# Side-chain choices in an antibody Fv against a bacterial L7ae family protein

The target is a bacterial protein of the ribosomal protein L7ae family: MLSELKNGPKVAGVKQTKRAIGDGRAVRVFLAKDADPRVTEPVEELCREKGIAVEHVPAMKELGAACGIAVGSAVAALVH

The starting binder is an antibody Fv: VH: QVQLQESGPGLVKPSQTLSLTCSFSGFSLNTRGTKIGWIRQPSGKGLEWLAYIDGRDNKLYNPSLKSRLTISKDTSKNQVSLKITSVTAADTAVYFCARDLNQSFDYWGQGTLVTVSS VL: DIQMTQSTSSLSASVGDRVTITCRASQRIYSNLAWYQQKPGKAVKLLIYYASKLQSGVPSRFSGSGSGTDYTLTISSLQQEDFATYFCQQFLRYPTTFGQGTKLEIK

Backbone model:
Amino acid sequence: MLSELKNGPKVAGVKQTKRAIGDGRAVRVFLAKDADPRVTEPVEELCREKGIAVEHVPAMKELGAACGIAVGSAVAALVH
Amino acid sequence: QVQLQESGPGLVKPSQTLSLTCSFSGFSLNTRGTKIGWIRQPSGKGLEWLAYIDGRDNKLYNPSLKSRLTISKDTSKNQVSLKITSVTAADTAVYFCARDLNQSFDYWGQGTLVTVSS
Amino acid sequence: DIQMTQSTSSLSASVGDRVTITCRASQRIYSNLAWYQQKPGKAVKLLIYYASKLQSGVPSRFSGSGSGTDYTLTISSLQQEDFATYFCQQFLRYPTTFGQGTKLEIK
């Protein structure tokens, strides 16, 4: 599903992703497997509470690249 | 080779607890993002998702049944169990376990029929 | 909960036919849809995920399409082994839900 991040409406980073989840805009949330669990686990729990689909991706570098940013990202979301 | 197999009692009396076991091989539940889910199918009817569990013991239940469902795992045995309390004839179904990977079910067991007798 | 509707419960076709099975969601699901094949006595098989992506090991005669609320599974040239029941599943939100199924029968 990383291809949909490249081409679709999205947000990157913990703050923007949590806001999208809370606003009901998140379609799917992406968590990097090599990210610090202290960053990703709270987001994963929020998704479980809201019933939002979560996809685990191999690396922060790949997630950042899919979002069009020069640095890695621990968390991102597809939004509507 | 990924495999899952359900085992269950075949026949359960009304008001009793239905216990099911999923034995799996060829993958680890400890891989992040991997879950085992339970799905049932009453005769001649559609599929109904019941619950999942992952390797970190995160669980989710279908709200329509959640007070009657308990899912658990034994990682050392590669087994996941589901219990349904207070069964009625409406719980008669084929019960499947399946690997939930990115929210689709890419491998399923063959299913086990459970009949709730009157 | 998101309801999935397969308006056709059974469909008759011949080997070699192009077959189309439809699935409608009660709200937009943003291609969070999978298709499954079920045969008696066999494990259910994933065919298509994310509306259009072919699962590994599935013949290329199977394809998926659609967007919004309307999704389609197509078998481009029906084979003898394709007579089965087909289910769609939405996985946008838990509880994940399935269509009632479409049984594909030999004509």

Binder residues carry a VH or VL label, with sequential numbering along each chain; unlabelled residues belong to the target. Every structure here, and every gain, loss or tie, is computed rather than measured.

The site spans strand residues Val27, Arg28, Glu55 and His56, a loop from Gly51 to Val54, and a charged helix bearing Glu41, Glu44 and Arg48. Initially, CDR-H1 and CDR-H2 face the helix, while CDR-H3 and CDR-L3 meet the strands and loop. Each candidate is built on, and compared with, the best design so far, called the parent sequence.

1. Consider alanine in place of VL Asn32, a CDR-L1 residue that hydrogen-bonds to Arg28. The predicted call is greatly enhanced binding. Alanine makes no steady contact, but the VL Phe91 backbone now bonds to Arg28, and VH Arg32 reaches Lys33 and Ala35. A smaller side chain may let the whole Fv settle better. The substitution is kept.

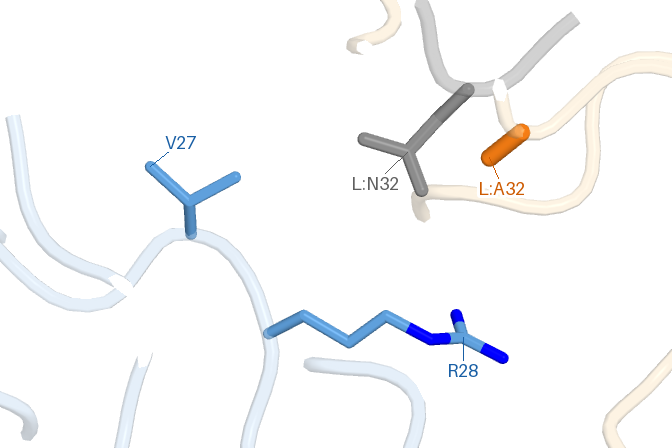
Alanine (orange, new) in place of VL Asn32 (gray, old), with target Val27 and Arg28 (blue). These views use one predicted model apiece and draw its polar contacts as dashes; the description keeps to bonds found in a majority of the models.

2. Next come asparagine in place of VH Gln103 and isoleucine in place of VL Tyr30. The glutamine touches Ala53 and hydrogen-bonds to Arg28 and the Val54 backbone; the tyrosine rests on Val27. Were the binder to take on both, the predicted result would be improved binding. Asparagine retains only the Val54 bond, while isoleucine stays against Val27 and bonds to Arg28 through its backbone. Compact residues may fit better, though neither can be credited alone. Both are carried forward.

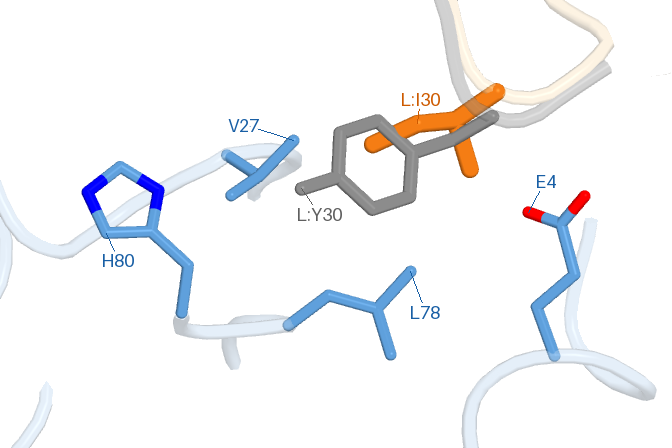
Isoleucine in place of VL Tyr30, with Glu4, Val27, Leu78 and His80.

3. This candidate has serine in place of VH Ile36, which has no steady target contact, and asparagine in place of VH Asp54, which lies near the like-charged Glu44. If these go ahead, the parent sequence is expected to be by far the better binder. No reliable binding pose emerges. Removing a repulsion sounds helpful, but losing a hydrophobic residue may undermine the VH fold; the two effects are not separated.

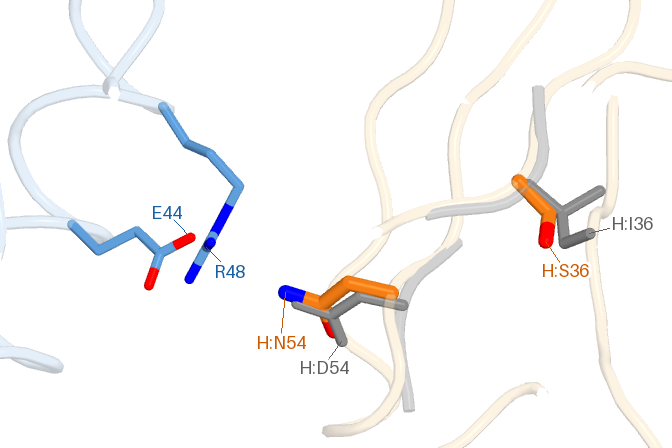
Asparagine in place of VH Asp54 and serine in place of VH Ile36, overlaid on the parent pose with Glu44 and Arg48.

4. Take histidine in place of VH Asn102, which sits in CDR-H3 against Glu55 and hydrogen-bonds to the His56 backbone. The prediction is sharply reduced binding. The Fv cannot be placed with confidence, perhaps because a ring cannot reproduce the small amide's bonding geometry.

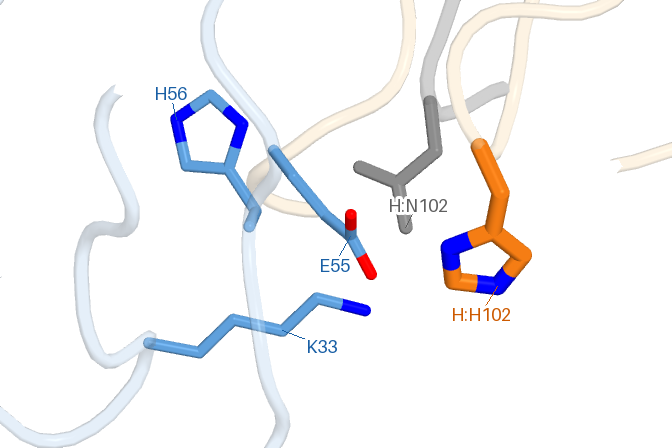
Histidine in place of VH Asn102, with Lys33, Glu55 and His56.

5. Here valine stands in place of VH Asn58, a hydrogen-bond partner of Arg48, and glycine in place of VL Arg93. That CDR-L3 arginine bonds to the backbone of Ala26 and Val27 and lies against Val27 and Ile52. Adopting both would bring a large predicted loss of binding. The complex is left uncertain. Neither new residue offers side-chain hydrogen bonds, so either could be responsible.

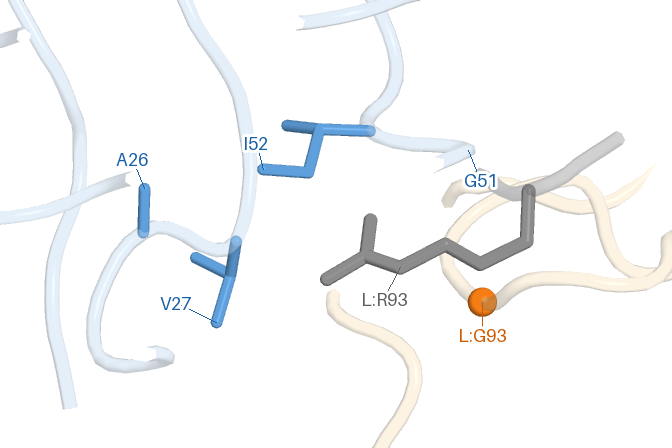
Glycine in place of VL Arg93, with Ala26, Val27, Gly51 and Ile52.

6. Glycine in place of VL Arg93 now accompanies histidine in place of VH Asn103, which bonds to the Val54 backbone. If this pair goes ahead, the parent sequence remains much the better predicted binder. Again there is no dependable pose. Both CDR3 loops may lose their hold on the target backbone, but histidine's share is unknown.

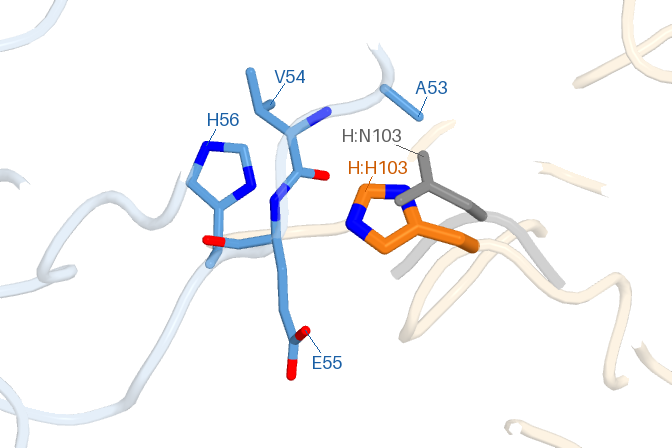
Histidine in place of VH Asn103, overlaid on the parent pose with Ala53 through His56.

7. Consider leucine in place of VH Gly33, a CDR-H1 residue that grazes His56. The predicted call is essentially unchanged binding. Leucine leans on His56, while VH Arg32 leaves Lys33 for salt bridges with Glu41 and Glu44. Gains and losses may cancel, and the parent sequence stays.

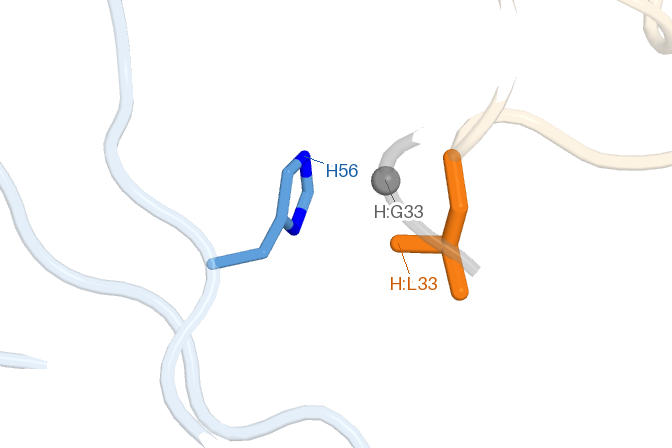
Leucine in place of VH Gly33, with His56.

8. This candidate puts glycine in place of VL Phe91, which only brushes Ala53 from CDR-L3. Were the binder to take it on, modelled binding would improve. Glycine is just as marginal a contact, but VL Tyr94 now meets Ile52. Removing the ring plausibly lets the loop seat more closely. The substitution is kept.

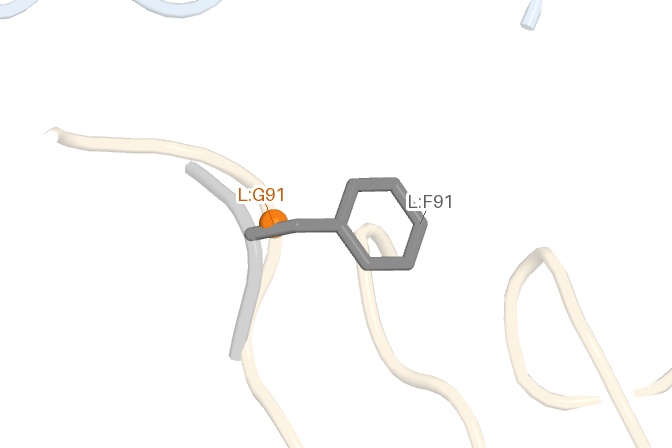
Glycine in place of VL Phe91, with no target residue near enough to draw.

9. Next is isoleucine in place of VL Leu92, which lies against Arg28 and pairs backbone to backbone with Ala53. If it goes ahead, the parent sequence is roughly matched in predicted binding. Both contacts persist, suggesting that either branching pattern serves. Leucine stays.

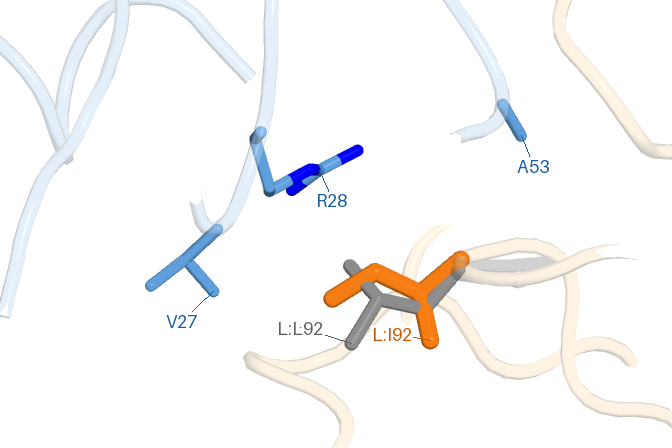
Isoleucine in place of VL Leu92, with Val27, Arg28 and Ala53.

10. Take serine in place of VH Arg32 and histidine in place of VL Arg93. The VH arginine lies along Lys33 and hydrogen-bonds to Thr40 and the backbone of Lys33 and Ala35; the VL arginine holds Ala26, Val27 and Ile52. The prediction is reduced binding. Serine keeps only packing with Lys33, and histidine only with Ile52. Both seem too short for the old hydrogen bonds, though their separate costs are unknown.

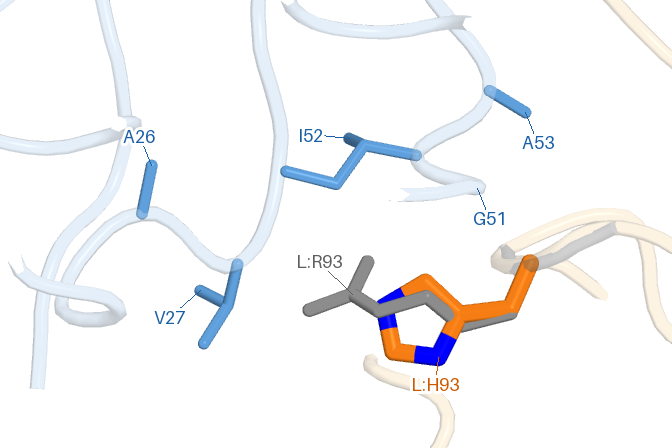
Histidine in place of VL Arg93, with Ala26, Val27 and Gly51 through Ala53.

11. Aspartate in place of VL Arg93 reverses the charge beside Ala26, Val27 and Ile52. Were the binder to adopt it, a severe loss of binding would be expected. No trustworthy arrangement is found. A short carboxylate cannot donate hydrogen bonds to backbone carbonyls and probably repels them.

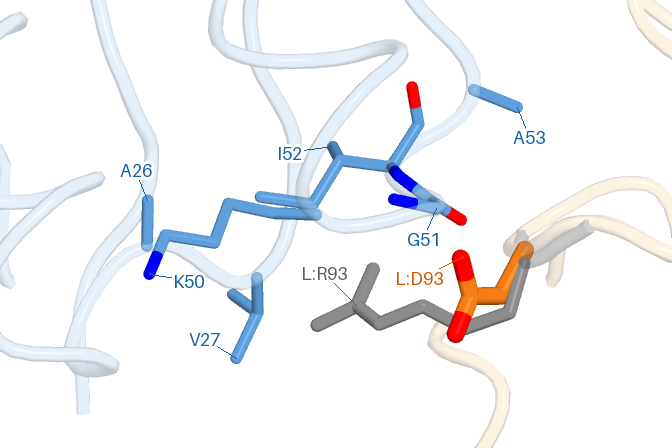
Aspartate in place of VL Arg93, overlaid on the parent pose with Ala26, Val27 and Lys50 through Ala53.

12. Glycine in place of VL Arg93 now appears alone, at the same Ala26, Val27 and Ile52 patch. If it goes ahead, the parent sequence is predicted to bind far better. The pose is unresolved, probably because the side chain's bonds and packing vanish together. This substitution could suffice to explain candidates 5 and 6, leaving their other substitutions unjudged.

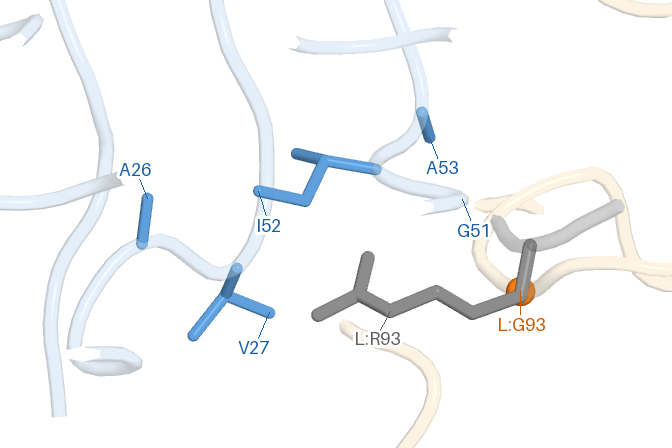
Glycine in place of VL Arg93, with Ala26, Val27 and Gly51 through Ala53.

13. Consider tyrosine in place of VH Asn102, the partner of Glu55 and the His56 backbone. The predicted call is greatly reduced binding. Tyrosine finds no lasting contact, VL Lys53 leaves Met1, and VL Arg93 loses its packing with Val27. As with histidine, a ring appears too bulky here.

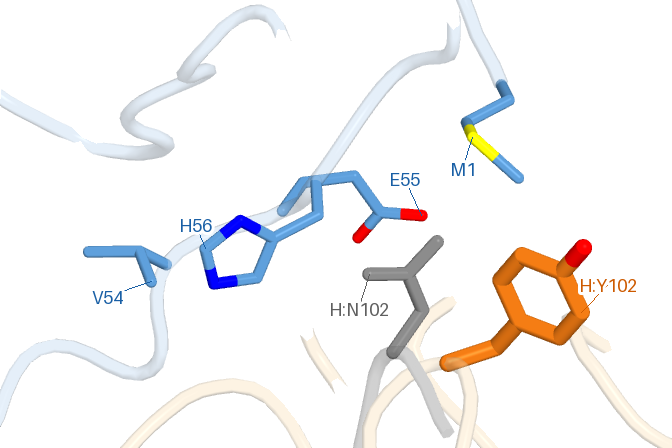
Tyrosine in place of VH Asn102, with Met1 and Val54 through His56.

14. This candidate has tyrosine in place of VH Arg32, which holds Lys33, Ala35 and Thr40, and aspartate in place of VL Ala32, which scarcely reaches Arg28. Taking on both would weaken predicted binding. Tyrosine keeps the Lys33 packing and Thr40 bond but loses the backbone bonds. Arg28 gains a salt bridge with the aspartate and a bond to the VL Gly91 backbone, while VL Tyr50 loses packing with Glu55. The gains apparently fail to cover the losses, though neither substitution is isolated.

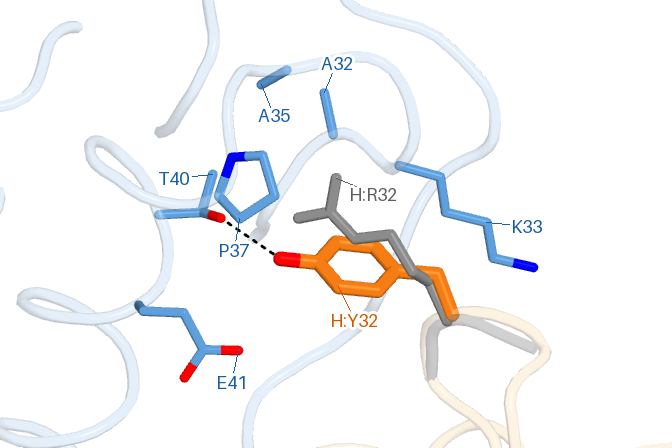
Tyrosine in place of VH Arg32, with target residues including Lys33, Ala35 and Thr40.

15. Next come alanine in place of VL Leu92, which covers Arg28, and arginine in place of VL Tyr94, which covers Gly51 through Ala53. If both go ahead, the parent sequence is much the stronger modelled binder. Both positions keep their backbone hydrogen bonds but lose their packing, and VL Arg93 releases Val27. Backbone pairing alone seems insufficient to seat CDR-L3.

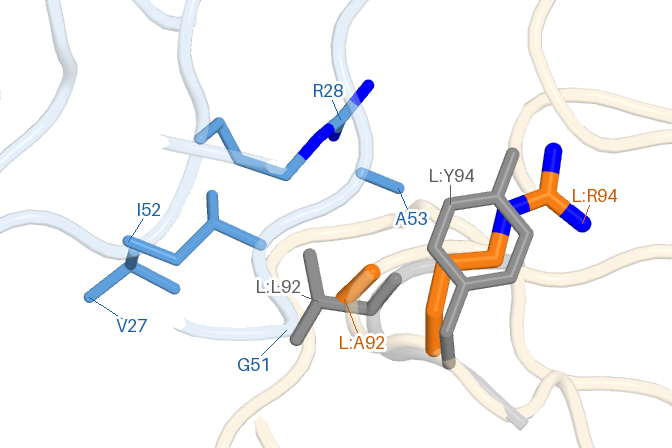
Alanine in place of VL Leu92 and arginine in place of VL Tyr94, with Val27, Arg28 and Gly51 through Ala53.

16. Take isoleucine in place of VH Asn103, which now touches Ala53 as well as bonding to the Val54 backbone. The prediction is a steep fall in binding. Isoleucine merely skims Arg28 and Ala53, and VH Arg32 loses Lys33 and Ala35, although VL gains contacts with Met1 and Arg28. Without the amide's hydrogen bond, the Fv may shift on the target.

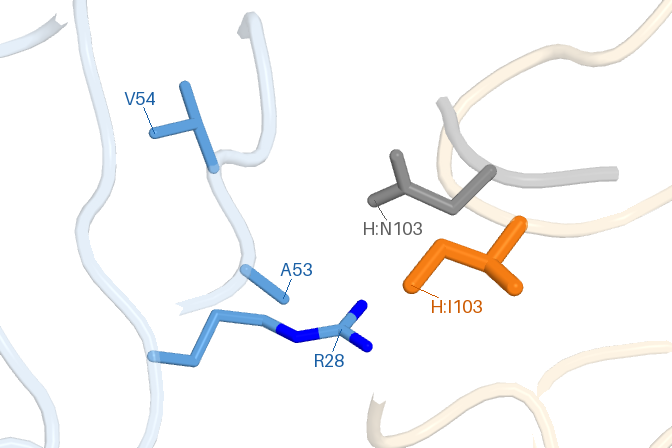
Isoleucine in place of VH Asn103, with Arg28, Ala53 and Val54.

17. Here glutamate stands in place of VH Gly33 and histidine in place of VL Ser31, which lightly touch His56 and Glu4, respectively. Were the binder to take on both, predicted binding would hardly change. Glutamate meets His56 and forms a salt bridge with Lys33, and histidine hydrogen-bonds to Glu4. However, VH Arg32 trades Lys33 and Ala35 for Glu41 and Glu44, which may offset the additions. Neither substitution is kept.

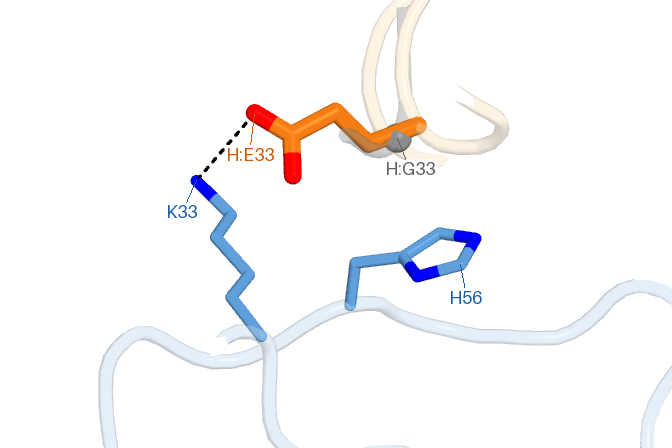
Glutamate in place of VH Gly33, with Lys33 and His56.

The best design overall is candidate 8, with a confidently modelled interface and far better predicted binding than the start. It carries isoleucine in place of VL Tyr30, alanine in place of VL Asn32, glycine in place of VL Phe91 and asparagine in place of VH Gln103.

Its sequence is: VH: QVQLQESGPGLVKPSQTLSLTCSFSGFSLNTRGTKIGWIRQPSGKGLEWLAYIDGRDNKLYNPSLKSRLTISKDTSKNQVSLKITSVTAADTAVYFCARDLNNSFDYWGQGTLVTVSS VL: DIQMTQSTSSLSASVGDRVTITCRASQRIISALAWYQQKPGKAVKLLIYYASKLQSGVPSRFSGSGSGTDYTLTISSLQQEDFATYFCQQGLRYPTTFGQGTKLEIK

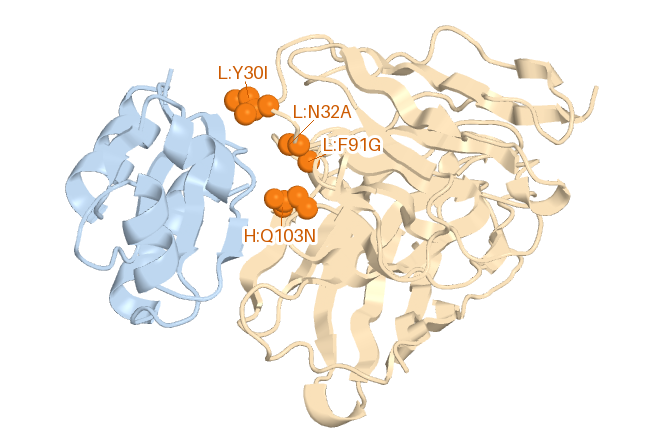
The whole final complex, with the target pale blue, the binder pale orange and side chains that differ from the start as orange spheres.

The predictions favor a binder that hydrogen-bonds to this target's exposed backbone and packs closely around those bonds. In CDR-L3, that means arginine at VL 93, flanked by leucine or isoleucine at VL 92 and, on less direct evidence, tyrosine at VL 94. In CDR-H3, it means small amides at VH 102 and VH 103, facing His56 and Val54. Arginine at VH 32 and isoleucine at VL 30 also appear suitable, though both are judged only in paired substitutions. On the helix, VH Arg56 and VH Asn58 supply polar partners for Glu41 and Arg48, with their individual worth untested.

Small residues are favored at VL 32 and VL 91, where leaving room seems to help other residues engage. The predictions argue against rings at VH 102, isoleucine at VH 103, and glycine or aspartate at VL 93. Extra contacts around VH 33 bring no predicted gain, so weigh each new contact against those it displaces.